# Nanobody variants against the phosphatase TM_1254

The target was phosphorylated carbohydrates phosphatase TM_1254, from Oscillospiraceae.

Target sequence: MTKGSELKLAMFDLDGTLFDTNKANYLSYKEACNGFCDVSEDFFYEHCMGKNYKTFLPLLGVEDKENIELIHKRKSDNYKSFFSFIRPNFSLLKIAELFKTNGLKIAIITTASRSNTSTLLKFFDYDDFFDLVVTQEMTDKTKPFPDGYLYAMKYFHCTPDESIIFEDSDVGLQAALKTQTAVYKIVRF

Starting nanobody, numbered sequentially along the chain: EVQLVESGGGVVQPGGSLRLSCAASGFTLSDYYMYWYRQAAGIERELIAAIDPNGYWLFVDSVKGRFTISRDNSENTMYLQMNSLRAEDTGLYYCARGRIIQLPGYQIVIPPDSWGQGTLVTVSS

Structure prediction before any mutation:
């Protein structure tokens, strides 16, 4: 019996994996939530980070759908003003460059919106670097469901044995394991 | 020869408790990422809990706060304590083993490569 296939696809989570966005996300949502709810930093990191805004805003007491979308739009409009708080994972970005040089496809799979992802990547000069960016709008279910990772594997016609996933979160690990793909779990930057 | 043997399944009322055991042989349990999976009738196996060599554990949301995972390295055995059981917890429970490579700041988690035969848990009134 032969061992596993040659790697052809590397899939990366965005927040907490390629970029440390915790502070910027917190500050931008704290500002966006003015007039709707108070957001403590500890609560945000513990209960909100890594989740889609439609999932975590109700946890903060914002249940009205129009208010949820308004807060997300406010966050998106002002997100870039907090980018000085974002730290790139330079070591992992170098690994992604090596993969690309060696012919692998590289993709981002994120629970973030298209607009927030595009703005962040453009600011750091990575807007043309990844072969695919799977954002929340592109699948029916976000992490811990495997939909985003499965989308990327289907897009590139790659099997789990030909793929590797980079993740930092428990929900991301759950999503990745449902695809039976090896996971490179980021424990610290 | 790698073997995983689950035990402790049975019939229990809603709200009851069960403790499952996974006895491992042919390898050292604490060198691996160890998993509990559950399979309800007509559904794919789903991850419910895991524990890594360092004792870090995770649970899926549906069992958080009700289930705990532990291991006894001297007996090469992993446990799943299940409390406040519900009808939807009914299913065949498997333990599984996966390779893990630990690096500074990273872990390489390989999907399960070995499985037990499962132990049946039935939650019914």
């Amino acid at each position: 019996m032969t061992k596993g296939s040659e790697l052809k696809l590397a899939m990366f989570d965005l927040d907490g994996t390629l970029f440390d966005t915790n502070k910027a996300n917190y500050l931008s949502y704290k500002e966006a939530c003015n007039g709707f709810c108070d957001v403590s930093e500890d609560f945000f990191y513990e209960h909100c980070m890594g989740k889609n805004y439609k999932t975590f805003l109700p946890l903060l007491g914002v249940e009205d759908k129009e208010n949820i979308e308004l807060i997300h739009k406010r966050k998106s409009d002002n997100y870039k003003s907090f980018f000085s708080f974002i730290r790139p994972n330079f070591s992992l970005l170098k690994i992604a460059e090596l993969f690309k040089t060696n012919g692998l496809k590289i993709a981002i799979i994120t629970t973030a919106s298209r607009s927030n992802t595009s703005t962040l990547l453009k600011f750091f000069d990575y807007d043309d670097f990844f072969d695919l960016v799977v954002t929340q709008e592109m699948t029916d279910k976000t992490k811990p469901f495997p939909d985003g990772y499965l989308y990327a594997m289907k897009y590139f016609h790659c099997t789990p044995d030909e793929s590797i996933i980079f993740e930092d979160s428990d929900v991301g690990l759950q999503a990745a394991l449902k695809t039976q793909t090896a996971v490179y779990k980021i424990v610290r930057f | 020869e790698v073997q995983l043997v689950e035990s402790g399944g049975g019939v229990v009322q809603p709200g009851g408790s069960l403790r499952l055991s996974c006895a491992a042989s042919g390898f050292t349990l604490s060198d691996y990422y160890m998993y509990w999976y559950r399979q309800a009738a007509g559904i794919e196996r789903e991850l419910i809990a895991a524990i890594d060599p360092n004792g870090y554990w995770l649970f899926v949301d549906s069992v958080k706060g009700r289930f705990t995972i532990s291991r006894d390295n001297s007996e090469n055995t992993m446990y799943l304590q299940m409390n406040s059981l519900r009808a939807e917890d009914t299913g065949l429970y498997y333990c599984a083993r996966g390779r893990i490579i630990q690096l500074p700041g990273y872990q390489i988690v390989i999907p399960p490569d070995s499985w037990g035969q499962g132990t049946l848990v039935t939650v019914s009134s």

All structures and binding outcomes here were computational predictions, and none was measured at the bench.

## The CDR3 strand and neighbouring CDR2

Given V109I, the binder was predicted to bind the target far better. Its V109, in CDR3, had offered only a backbone hydrogen bond to target V183. Isoleucine kept that bond and added packing against target L173 and K185, so the extra methyl group probably filled space that valine left open. Binder L47 and L58 also gained contacts with target L177 and Q174, respectively. This mutant became the incumbent.

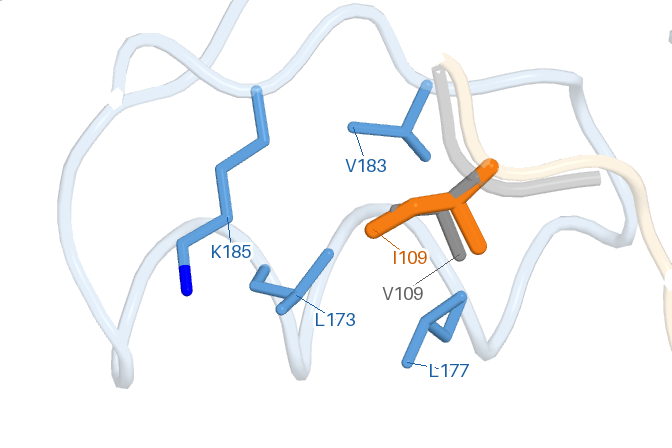
V109I beside target L173, V183 and K185, with the old side chain in gray, the new one in orange and target residues in blue. These views use one predicted model apiece and draw its polar contacts as dashes; only those that persist from model to model count as bonds in the text.

Once Y106G and P111E were in the sequence, predicted affinity was much lower. In the incumbent's CDR3, Y106 lay against target Y184 and I186, and P111 against the target loop from Q180 to A182. The mutant could not be placed reliably and was dropped. Losing the ring or trading rigid proline for a charge could each have hurt, but their effects were not separated.

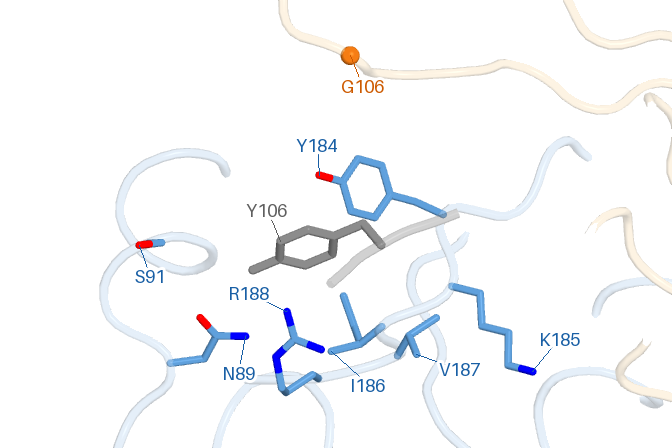
Y106G, overlaid on the earlier pose, near target Y184 and I186.

The G105D variant showed modelled binding on par with the incumbent. Aspartate preserved this CDR3 position's backbone hydrogen bonds to target V187 and R188, and added packing and a salt bridge with that arginine. Binder Y106 also reached target F166. These additions brought no clear benefit, so glycine stayed.

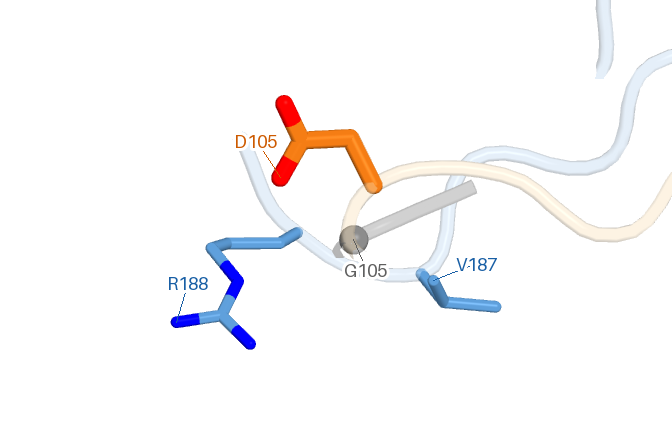
G105D next to target V187 and R188.

With L58Y and I109P engineered in, the binder was expected to be a far looser partner. Its L58, in CDR2, had rested on target L173 and Q174, while its I109 bonded to the backbone of target V183. Proline lacks the amide hydrogen used in strand pairing, but the mutant had no dependable pose, and this pair alone could not show which swap was responsible. Neither was kept.

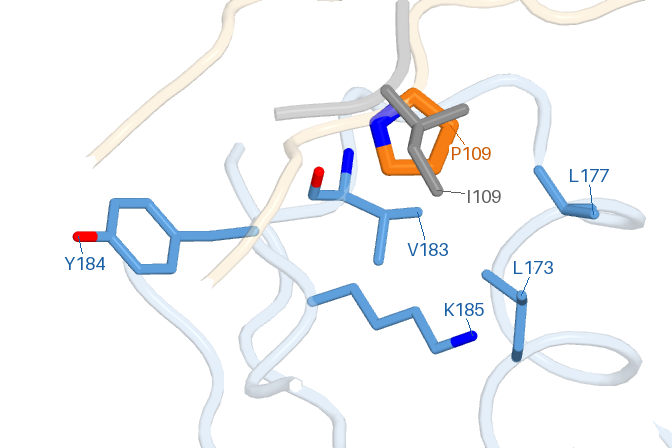
I109P, overlaid on the earlier pose, near target L173, V183 and K185.

When the binder was given Y56W, it was predicted to bind worse. Its Y56, in CDR2, had touched and hydrogen-bonded to D170 on a target helix. Tryptophan leaned on target L173 instead, and binder Q107 gained packing with target K185. That apparently did not repay the lost polar contact, and the incumbent stood.

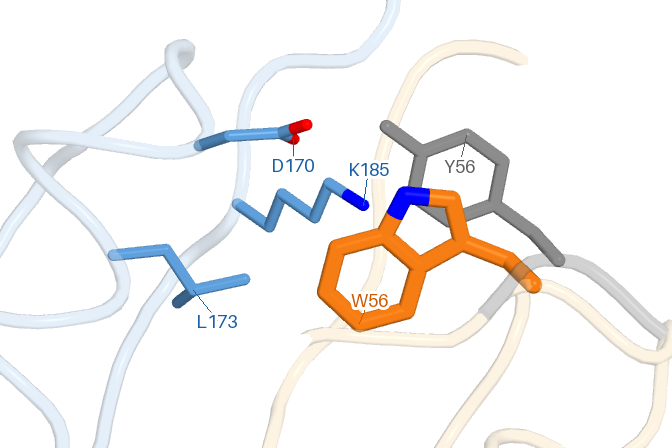
Y56W with target D170, L173 and K185.

Once I108L and I110F were both in CDR3, computed affinity was higher. Leucine sat against target Y184 as isoleucine had, while phenylalanine settled onto target A182, which binder I110 had only grazed. The visible gain was at 110, but neither swap was tested alone, so the credit belonged to the pair. Both were carried forward.

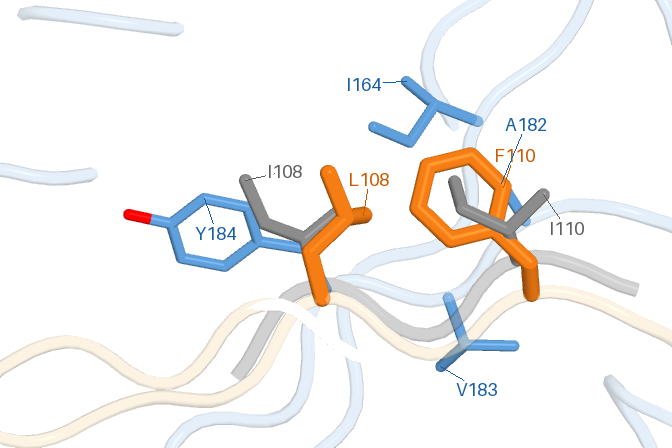
I108L and I110F with target I164, A182 and Y184.

## Around the target helix

The Y56F variant was predicted to bind more weakly than the new incumbent. Removing just the hydroxyl eliminated the hydrogen bond to target D170 and left the ring without a lasting target contact. Together with the tryptophan result, this suggested that the acidic side chain needed a well-placed donor. Tyrosine was retained.

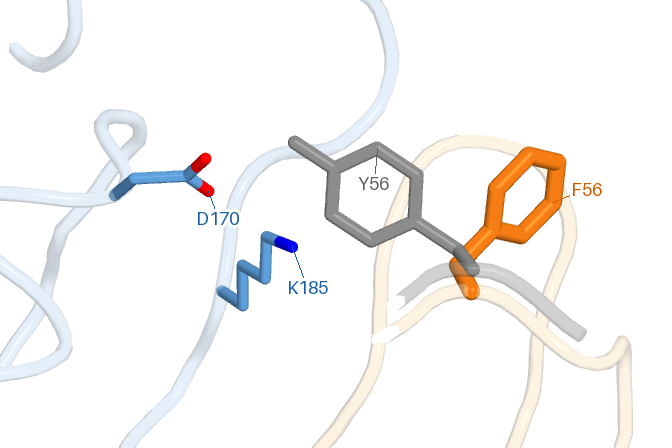
Y56F near target D170 and K185.

Engineering in I109N made the binder a much looser partner in the prediction, and it was rejected. Isoleucine had nestled against target L173 and K185, whereas the asparagine mutant had no trustworthy placement. A polar amide was probably a poor match for leucine and the hydrocarbon stem of lysine, since burying it costs hydrogen bonds to water.

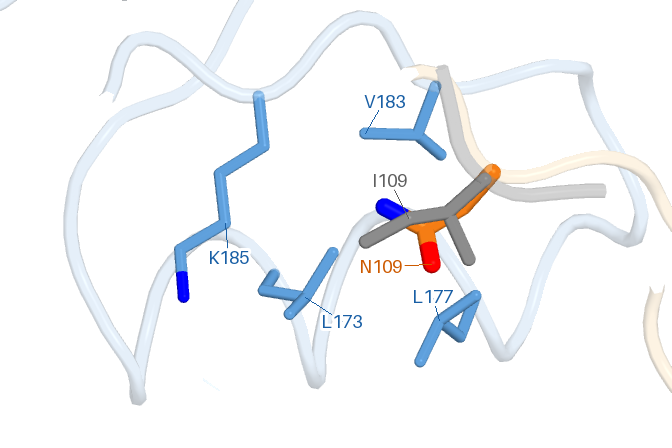
I109N among target L173, L177, V183 and K185.

Given L58Y alone, the binder was expected to bind far worse. Tyrosine touched target L173 and Q174 just as leucine had, so the contacts did not explain the drop. The larger, polar-tipped ring may have fitted awkwardly against the helix. Leucine stayed.

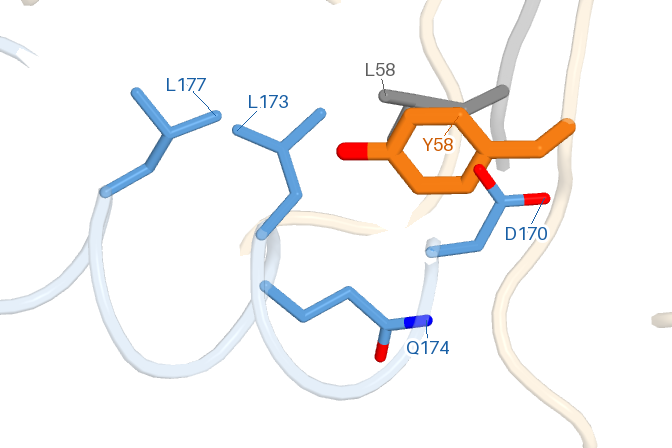
L58Y beside target D170, L173, Q174 and L177.

## CDR3 near the target's C-terminus

With Y106I in the sequence, predicted affinity was lower, and the swap was discarded. Both side chains met target Y184 and I186. With the partners unchanged, one possible explanation was that a flat ring covered this strand surface better than a branched aliphatic group.

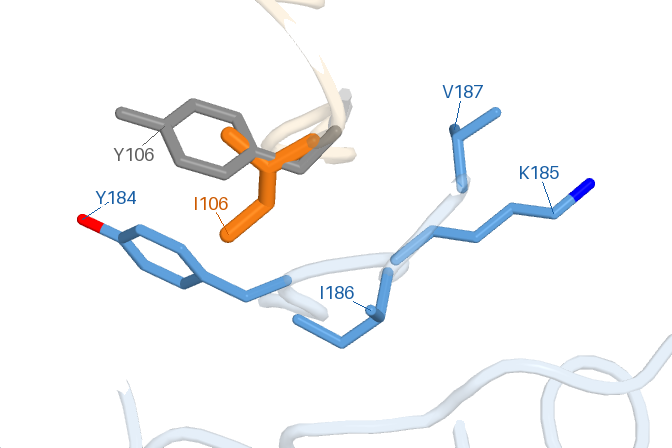
Y106I against target Y184 and I186.

The G105W variant showed far weaker modelled binding than the incumbent and was set aside. Glycine had hydrogen-bonded to the backbone of target V187 and R188, but with tryptophan no convincing complex emerged. The bulky indole may have obstructed that close approach of the main chains.

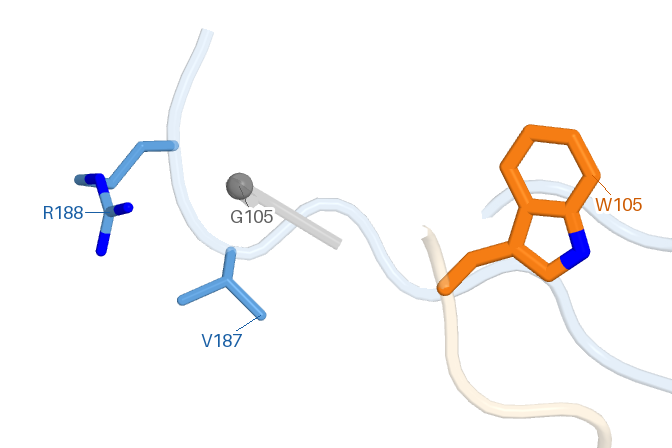
G105W, overlaid on the earlier pose, beside target V187 and R188.

When G105D was engineered into the incumbent that now carried L108 and F110, the target was predicted to find it a tighter partner. The backbone bonds to target V187 and R188 persisted, no salt bridge appeared this time, and binder Q107 lost its packing against target V187. The contacts therefore did not account for the gain. Since the same swap had earlier been neutral, its value may have depended on the neighbouring CDR3 sequence. This mutant became the incumbent.

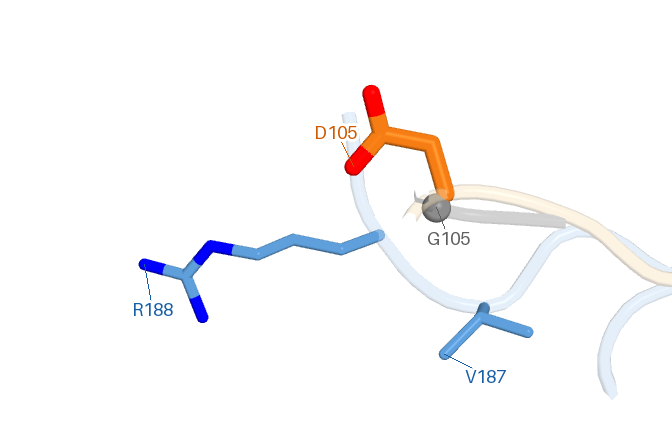
G105D with target V187 and R188.

## CDR1 and the CDR3 side chains

Given Y33F, the binder was predicted to bind much worse. Its Y33, in CDR1, had only brushed target L173 and L177. Phenylalanine made firmer contact with the latter, but binder I109 lost its packing against target K185. The hydroxyl may have helped to position the surrounding loops, though these small changes hardly explained so large a drop. Tyrosine was kept.

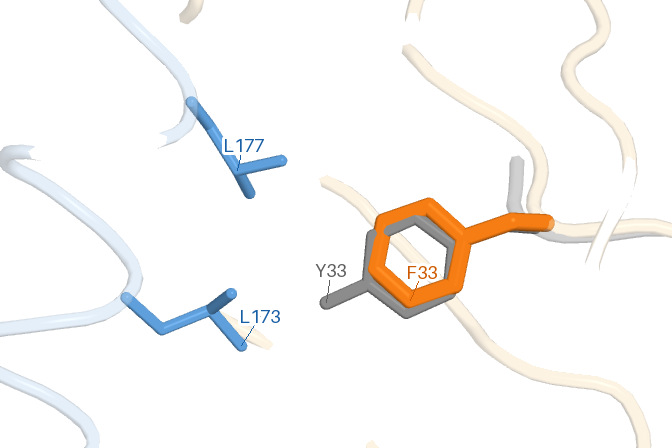
Y33F near target L173 and L177.

Once I109S and P111S were in the sequence, computed affinity was far lower. Binder I109 had covered target L173 and K185, and binder P111 had met target Q180. The double mutant found no reliable binding position and was dropped. Small polar serines presumably gave up too much nonpolar surface, although the share of each swap was unknown.

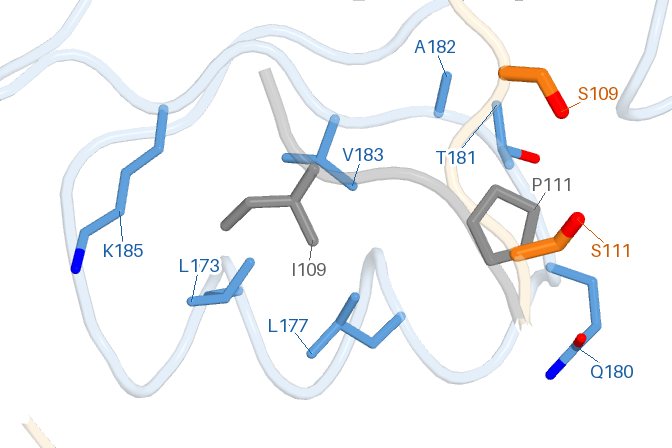
I109S and P111S, overlaid on the earlier pose, with target L173, Q180, V183 and K185.

The I109Y variant was expected to bind far more weakly than the incumbent. Tyrosine retained the packing with target L173 and K185 and the backbone bond to target V183, and binder Q107 regained contact with target V187. However, the binder's framework Y37 lost its hydrogen bond to target Q180, and its F110 came off target A182. The big ring probably shifted the rest of the interface, and isoleucine stayed.

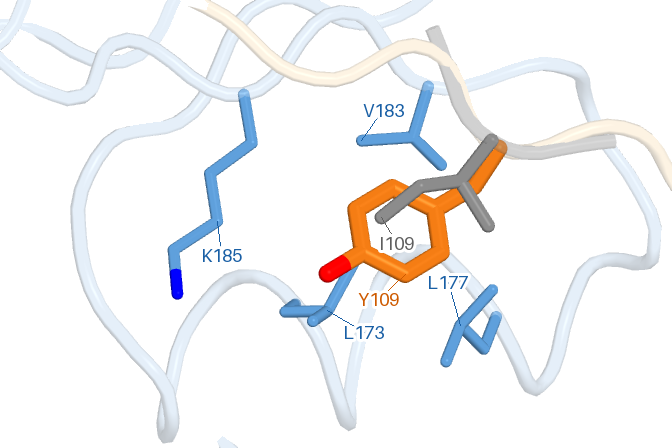
I109Y among target L173, L177, V183 and K185.

With Y106F engineered in, the binder was predicted to be an essentially unchanged partner. Either ring rested on target Y184, which suggested that this hydroxyl, unlike those at binder positions 33 and 56, was dispensable. The incumbent kept its tyrosine.

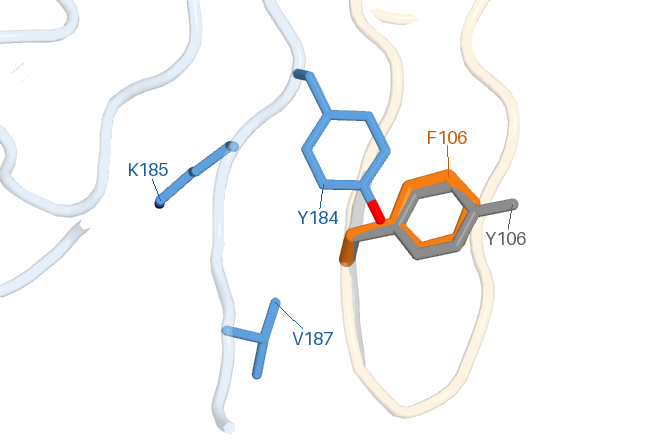
Y106F beside target Y184, K185 and V187.

## The whole interface

The best design overall carried G105D, I108L, V109I and I110F, and was predicted to bind far better than the start, in a confidently modelled complex.

Final sequence: EVQLVESGGGVVQPGGSLRLSCAASGFTLSDYYMYWYRQAAGIERELIAAIDPNGYWLFVDSVKGRFTISRDNSENTMYLQMNSLRAEDTGLYYCARGRIIQLPDYQLIFPPDSWGQGTLVTVSS

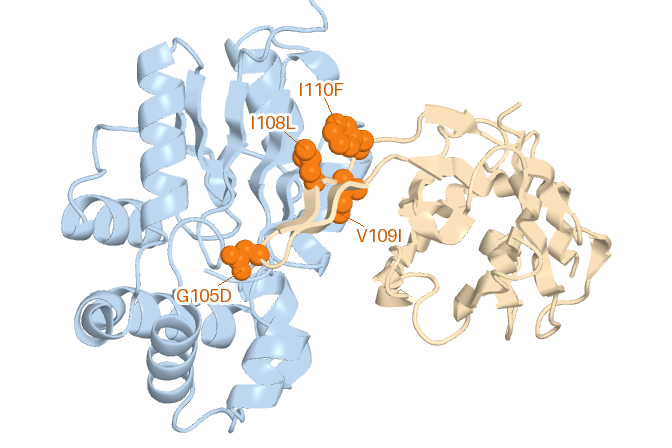
The final complex, with the target in pale blue, the binder in pale orange and the side chains that differ from the start as orange spheres.

The predictions favored a CDR3 that paired with the target's backbone: binder 105 with target V187 and R188, binder 107 with target K185, and binder 109 with target V183. At 109 they favored a medium-sized hydrophobic side chain, with isoleucine well ahead of valine, asparagine and tyrosine. Elsewhere in CDR3 they preferred an aromatic ring at 106 against target Y184, the L108 and F110 pair over target Y184 and A182, and aspartate at 105 once that pair was present. Binder P111, against target Q180, was never tested alone.

Around the target helix, the predictions favored binder Y56 as a hydrogen-bond donor to target D170, leucine at 58 against target L173 and Q174, and tyrosine at 33 despite its faint contact. They argued against removing the hydroxyl at binder 33 or 56, putting a polar side chain at 109, or placing a large ring at 58, 105 or 109.